# Substitutions in a minibinder against ribosomal protein S1p

The target was SSU ribosomal protein S1p from an uncultured Gammaproteobacteria bacterium.

Target sequence: MEEDDFMSYASTHKKGSIVEVTVAEVTSSGAVVELADEITGYLKAGEISEERVDDVSTVLKVGDKIEVAIVNIDRKTRNISVSIKAKNSAEEKAAMANYNKQSSDAVEGATLGDLLKKAKQ

Starting binder: SMRELRAELRELQETERQLKAQYARFEREQARLRRAIARTGGREGARLRTQLENAELNERVARNLIQQFQQRIARVQREMREERRHHHHQ

Modelled complex:
Amino acid sequence: MEEDDFMSYASTHKKGSIVEVTVAEVTSSGAVVELADEITGYLKAGEISEERVDDVSTVLKVGDKIEVAIVNIDRKTRNISVSIKAKNSAEEKAAMANYNKQSSDAVEGATLGDLLKKAKQ
Amino acid sequence: SMRELRAELRELQETERQLKAQYARFEREQARLRRAIARTGGREGARLRTQLENAELNERVARNLIQQFQQRIARVQREMREERRHHHHQ
């Protein structure tokens, strides 16, 4: 028996990993995504954006390539859960941490840090 | 109310404009850093690569926020269309 592709994937990826995936199927409540050849995961509608998404098909199409964070790998059920919100939150946190540690020249208009704060309101 | 929706739309659109300006700034910064890295090595090259990574991160964040605000703008515009229909029928 060859080592199965799921266990190989699970051994090289962990919770918090940001990966590019391809949307394979869409329903109103979520999307099945392909993480690698024959490895799929699930993206719930509530994990797509801070704005409420009533029907995932209005924001995602089959074939779309999107970046997501892996939020859970369940080896017993062989389920992988992913989240766009978690990916965005991780990137926003990293960008905000850099905001106050870099030399900042006067920038006309709002900074990215200011705009991130607006987004969370 | 239509007044509240118009105010929200204006604020969302202004924020979107600011985000697009930040996105463009980070694209320009990346181009500048890539040219500098091509001519620089050692510790200074490593520092420039770190700055490039930060600019790339900031660009991704700006892009994601633009998309988020475009979704909010679409929602408000839809609500404004609904409000006009209800007002017109009265």

All structures and outcomes here were computed predictions, not laboratory measurements.

## Step 1: N to W at position 64, F to T at position 69

On binder helix 2, N64 hydrogen-bonded to target N88 and E91, while F69 rested against target A119. Once both substitutions were introduced, the predicted interaction weakened sharply. The variant could not be placed reliably on the target. Crowding by tryptophan or loss of the phenyl ring may have been responsible. The starting binder remained the working design.

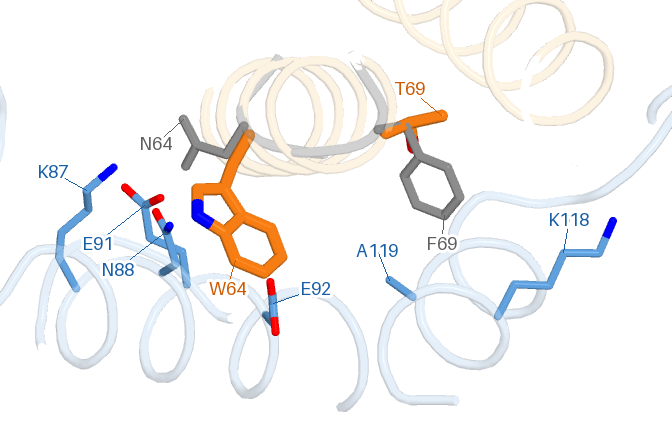
N to W at position 64 and F to T at position 69, overlaid on the earlier pose, with old side chains gray, new ones orange and target residues, including N88, E91 and A119, blue. Only one of the repeated predictions is pictured each time, with dashes for its possible hydrogen bonds; only those that persist from model to model count as bonds in the text.

## Step 2: L to Y at position 57

Binder L57, on helix 2, lay against target E91, A94 and A95. The computed verdict on tyrosine was much worse. No dependable binding arrangement emerged, perhaps because the ring was too large to sit so close to the target helix. Leucine stayed.

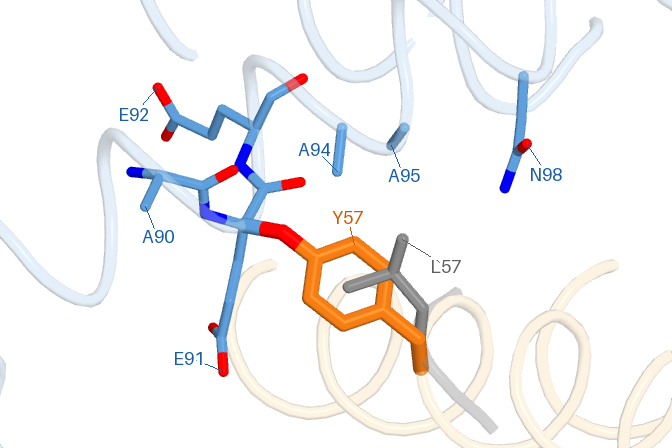
L to Y at position 57, near target E91, A94 and A95.

## Step 3: R to A at position 60, L to I at position 65

On binder helix 2, R60 formed a salt bridge with target E91, and L65 touched target L116. In the prediction, the double mutant looked like a step backward. Its placement was uncertain, and either the missing charge or isoleucine's different branching could have contributed. Neither substitution was kept.

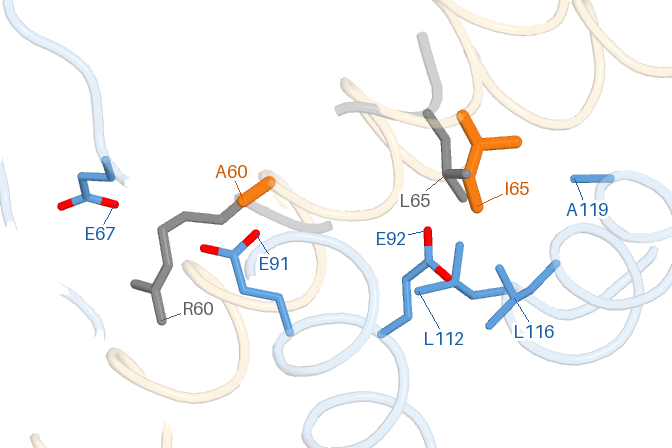
R to A at position 60 and L to I at position 65, near target E91 and L116.

## Step 4: Q to R at position 68

Binder Q68, on helix 2, only grazed target E50 and A119. With arginine in place, the predicted interaction strengthened. R68 lay against target E50 and E51, formed a salt bridge with E51 and hydrogen-bonded to the A119 backbone, although binder R75 lost its own bridge to E51. A long, positive side chain apparently suited this acidic loop, and R68 entered the working design.

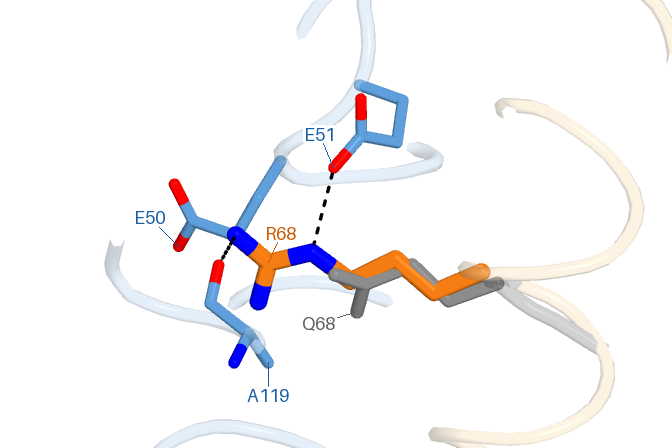
Q to R at position 68, near target E50, E51 and A119.

## Step 5: Q to N at position 18

On binder helix 1, Q18 hydrogen-bonded to the backbone of target E108 and touched target L115. The computed call for asparagine was worse. N18 contacted target A110 and L115 but lacked the hydrogen bond, probably because its shorter side chain could not reach. Glutamine was retained.

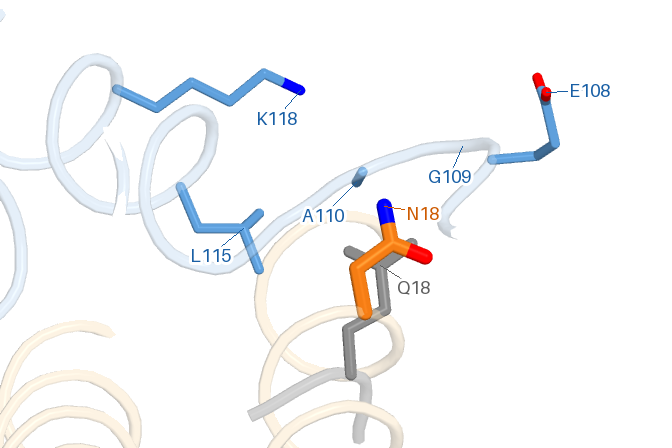
Q to N at position 18, near target E108, A110 and L115.

## Step 6: L to A at position 19

Binder L19, on helix 1, leaned on target L115. The modelled alanine mutant looked about as good as the working design. A19 hardly reached that leucine, but binder L65 now contacted it, which may have compensated. The substitution was not adopted.

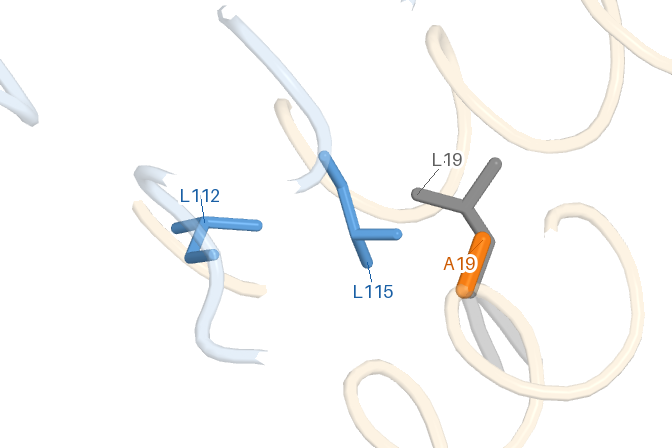
L to A at position 19, near target L112 and L115.

## Step 7: R to W at position 25, L to F at position 65

Binder R25, on helix 1, hydrogen-bonded to the target's D105 backbone and touched its V107, while binder L65 met target L116. Once both were replaced, predicted binding weakened greatly. W25 kept only the V107 contact, and F65 met target E92, L116 and A119. Binder R68 lost its salt bridge and backbone hydrogen bond, possibly displaced by the nearby phenylalanine, though W25 may also have mattered. Both substitutions were dropped.

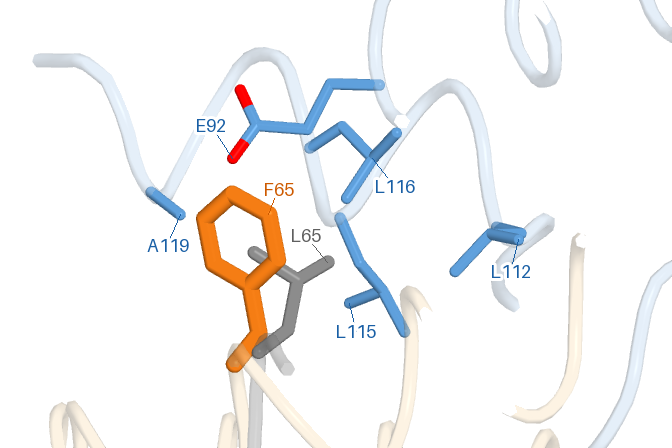
L to F at position 65, near target E92, L116 and A119.

## Step 8: V to W at position 61

Binder V61, on helix 2, nestled among target E91, E92, L112 and L116. The prediction for tryptophan was far worse. No reliable complex was obtained, suggesting that this enclosed site had no room for an indole ring. Valine stayed.

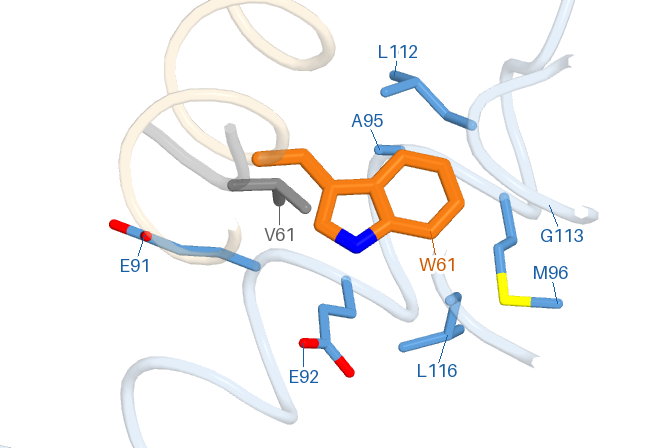
V to W at position 61, near target E91, E92, L112 and L116.

## Step 9: Q to M at position 71

Binder Q71, on helix 2, made only glancing contact with target S49, E51 and V59. The methionine mutant looked like an improvement in the prediction. M71 settled against target E51, where its flexible, nonpolar chain plausibly covered the glutamate's methylene groups. It joined R68 in the working design.

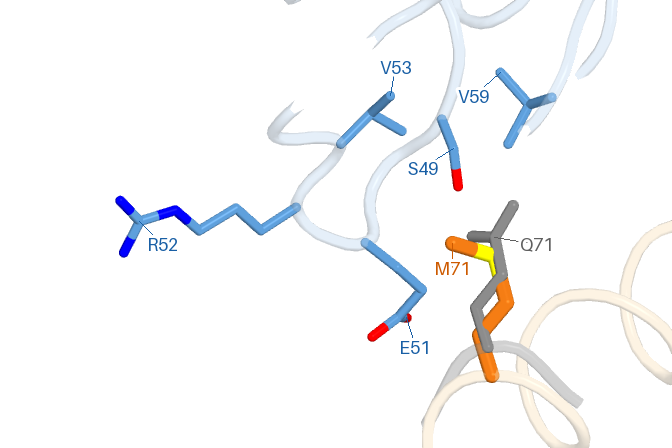
Q to M at position 71, near target S49, E51 and V59.

## Step 10: R to H at position 25

Binder R25 now held target D105 through a salt bridge and a backbone hydrogen bond, and touched target V107. Once histidine was introduced, predicted binding persisted essentially unaltered. H25 retained only the V107 contact, so the bonds to D105 seemed dispensable. The working design kept arginine.

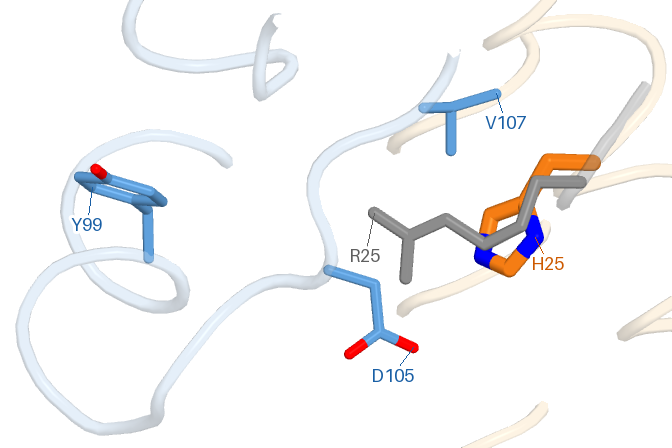
R to H at position 25, near target D105 and V107.

## Step 11: Q to D at position 22, R to Y at position 68

Binder Q22, on helix 1, hydrogen-bonded to the target backbone at D105 and A110, while binder R68 linked target E51 and A119. The computed verdict on the pair was worse. D22 touched target L115 without those hydrogen bonds. Y68 still lay against target E50 and E51, but the salt bridge passed to binder R75. Lost polar bonds at either position could explain the decline, and neither substitution was retained.

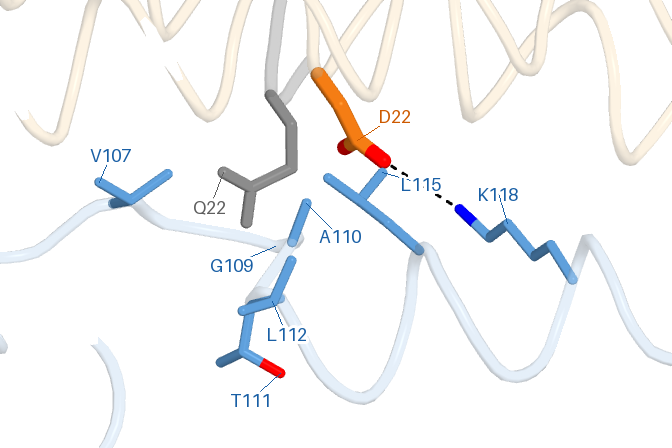
Q to D at position 22, near target V107, A110 and L115.

## Step 12: E to R at position 14, A to V at position 62

Binder E14, on helix 1, had no consistent partner, and binder A62, on helix 2, only brushed target L112. As modelled, the double mutant looked like a gain. R14 sat near the similarly charged target K118, V62 still scarcely reached L112, and binder V61 and N64 lost some contacts. These changes did not explain the improvement, and neither substitution could be credited alone. Both entered the working design.

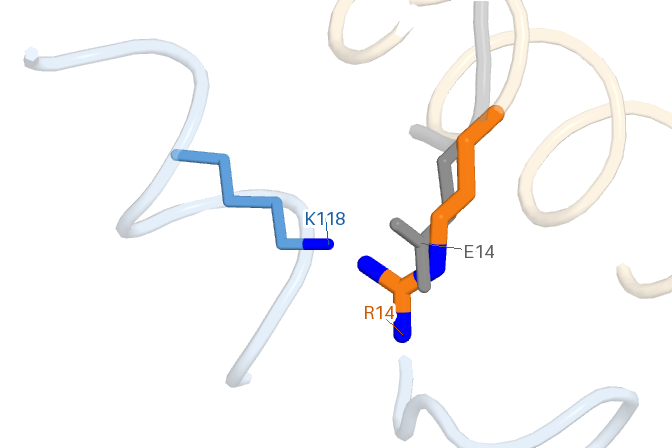
E to R at position 14, near target K118.

## Step 13: Q to R at position 22, F to L at position 69

Binder Q22 bonded to the target backbone at D105 and A110, and binder F69 covered target K118 and A119. After both substitutions, the predicted interaction weakened markedly. R22 kept the bond to A110 but not to D105, L69 found no lasting partner, and binder Q18 let go of target E108 and A110. A disturbed loop and lost aromatic packing may both have contributed. The pair was discarded.

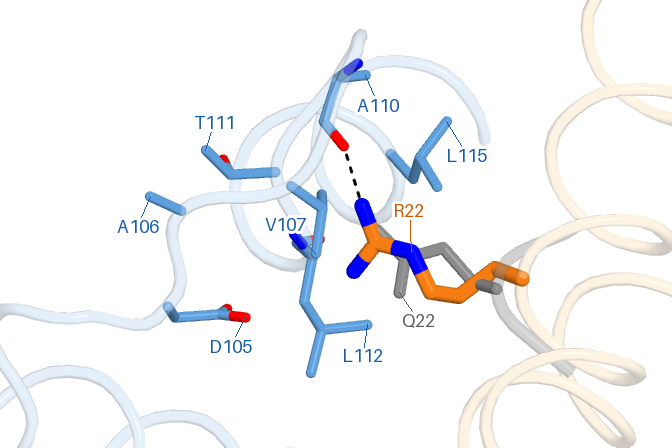
Q to R at position 22, near target D105, A110, T111 and L115.

## Step 14: F to V at position 69, R to K at position 72

Binder F69 contacted target K118 and A119. One turn along helix 2, R72 formed a salt bridge with target E51 and bonded to the A119 backbone. The computed call was far worse. V69 made no stable contact, K72 merely touched E51, and binder R68 also lost its bridge. The smaller side chains probably could not sustain this network, and neither was kept.

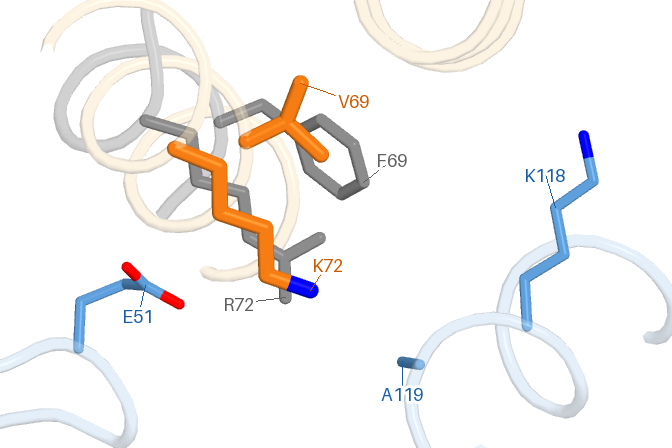
F to V at position 69 and R to K at position 72, near target E51, K118 and A119.

## Step 15: L to F at position 65, R to N at position 68

Binder L65 touched target L116, and binder R68 engaged target E50, E51 and A119. In the prediction, this mutant looked like a large setback. F65 again spread to target E92 and A119, while N68 only skimmed the acidic loop. Losing arginine was a likely cost, but phenylalanine, never tried alone, may have added to it. The working design was unchanged.

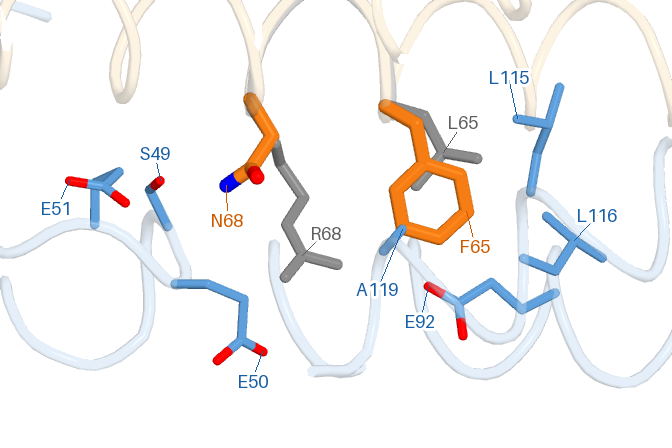
L to F at position 65 and R to N at position 68, near target E50, E51, E92 and L116.

## Step 16: N to S at position 64, R to H at position 72

Binder N64 hydrogen-bonded to target N88, and binder R72 spanned target E51 and A119. Once both were shortened, predicted binding fell steeply. S64 hardly reached N88, and H72 hydrogen-bonded to E51 but lost the salt bridge and A119. Binder R68 lost its bridge too, suggesting that the arginines supported each other, although serine's share was unresolved. Both substitutions were set aside.

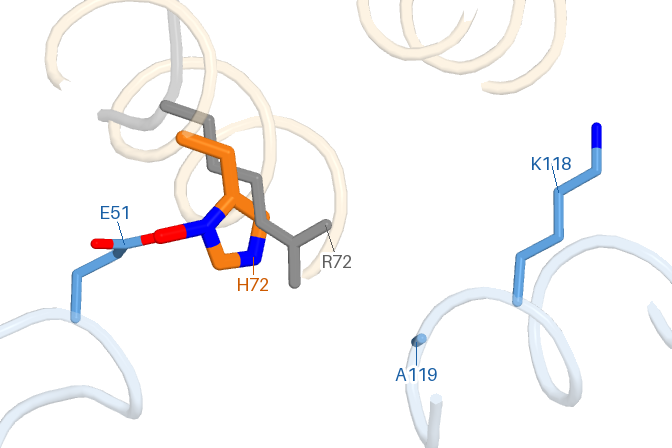
R to H at position 72, near target E51, K118 and A119.

## Step 17: N to L at position 58, M to L at position 71

On binder helix 2, N58 touched target L112 and M71 touched target E51. The computed verdict was no appreciable difference. L58 shifted to target A95 and Y99, L71 preserved the E51 contact, and binder N54 lost its hydrogen bond to target N98. Gains and losses may have cancelled, and the pair was not adopted.

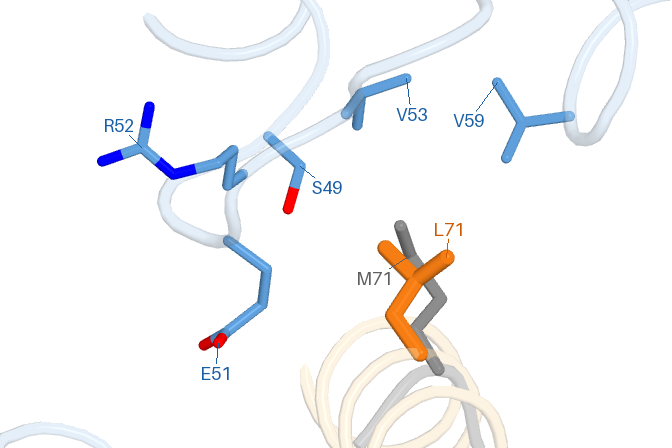
M to L at position 71, near target S49, E51 and V59.

## The final design

The best design combined E to R at position 14, A to V at position 62, Q to R at position 68 and Q to M at position 71. It was predicted to be far better than the starting binder, with a confidently modelled interface.

Final binder: SMRELRAELRELQRTERQLKAQYARFEREQARLRRAIARTGGREGARLRTQLENAELNERVVRNLIQRFQMRIARVQREMREERRHHHHQ

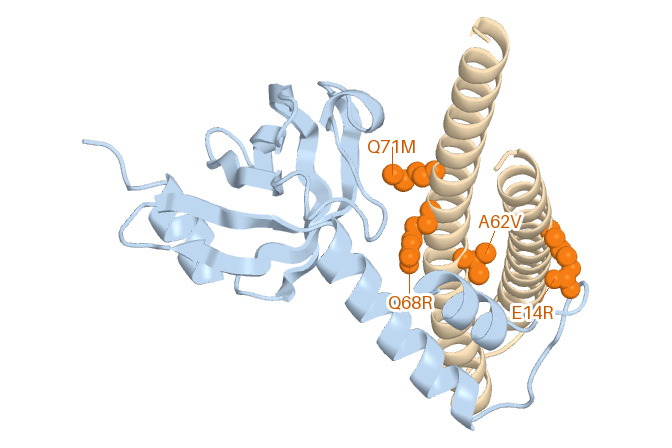
The final complex, with the target pale blue, the binder pale orange and the substituted side chains as orange spheres.

## What this target wants from a binder

The predictions favored arginines at binder positions 68 and 72, reaching both target E51 and the A119 backbone, with a nonpolar residue such as methionine at 71. Along the target's helices, they favored moderately sized aliphatic residues at binder positions 57 and 61. Keeping binder R60, N64, L65 and F69 was also favored, although that evidence, like the evidence for R72 and for R14 with V62, came only from paired substitutions.

On binder helix 1, glutamines at 18 and probably 22 suited the backbone of the target loop, whereas positions 19 and 25 tolerated smaller residues. The predictions argued against large aromatics at 57 and 61, and possibly at 64 and 65, and against shortening the side chains that reached the target's backbone or acidic loop.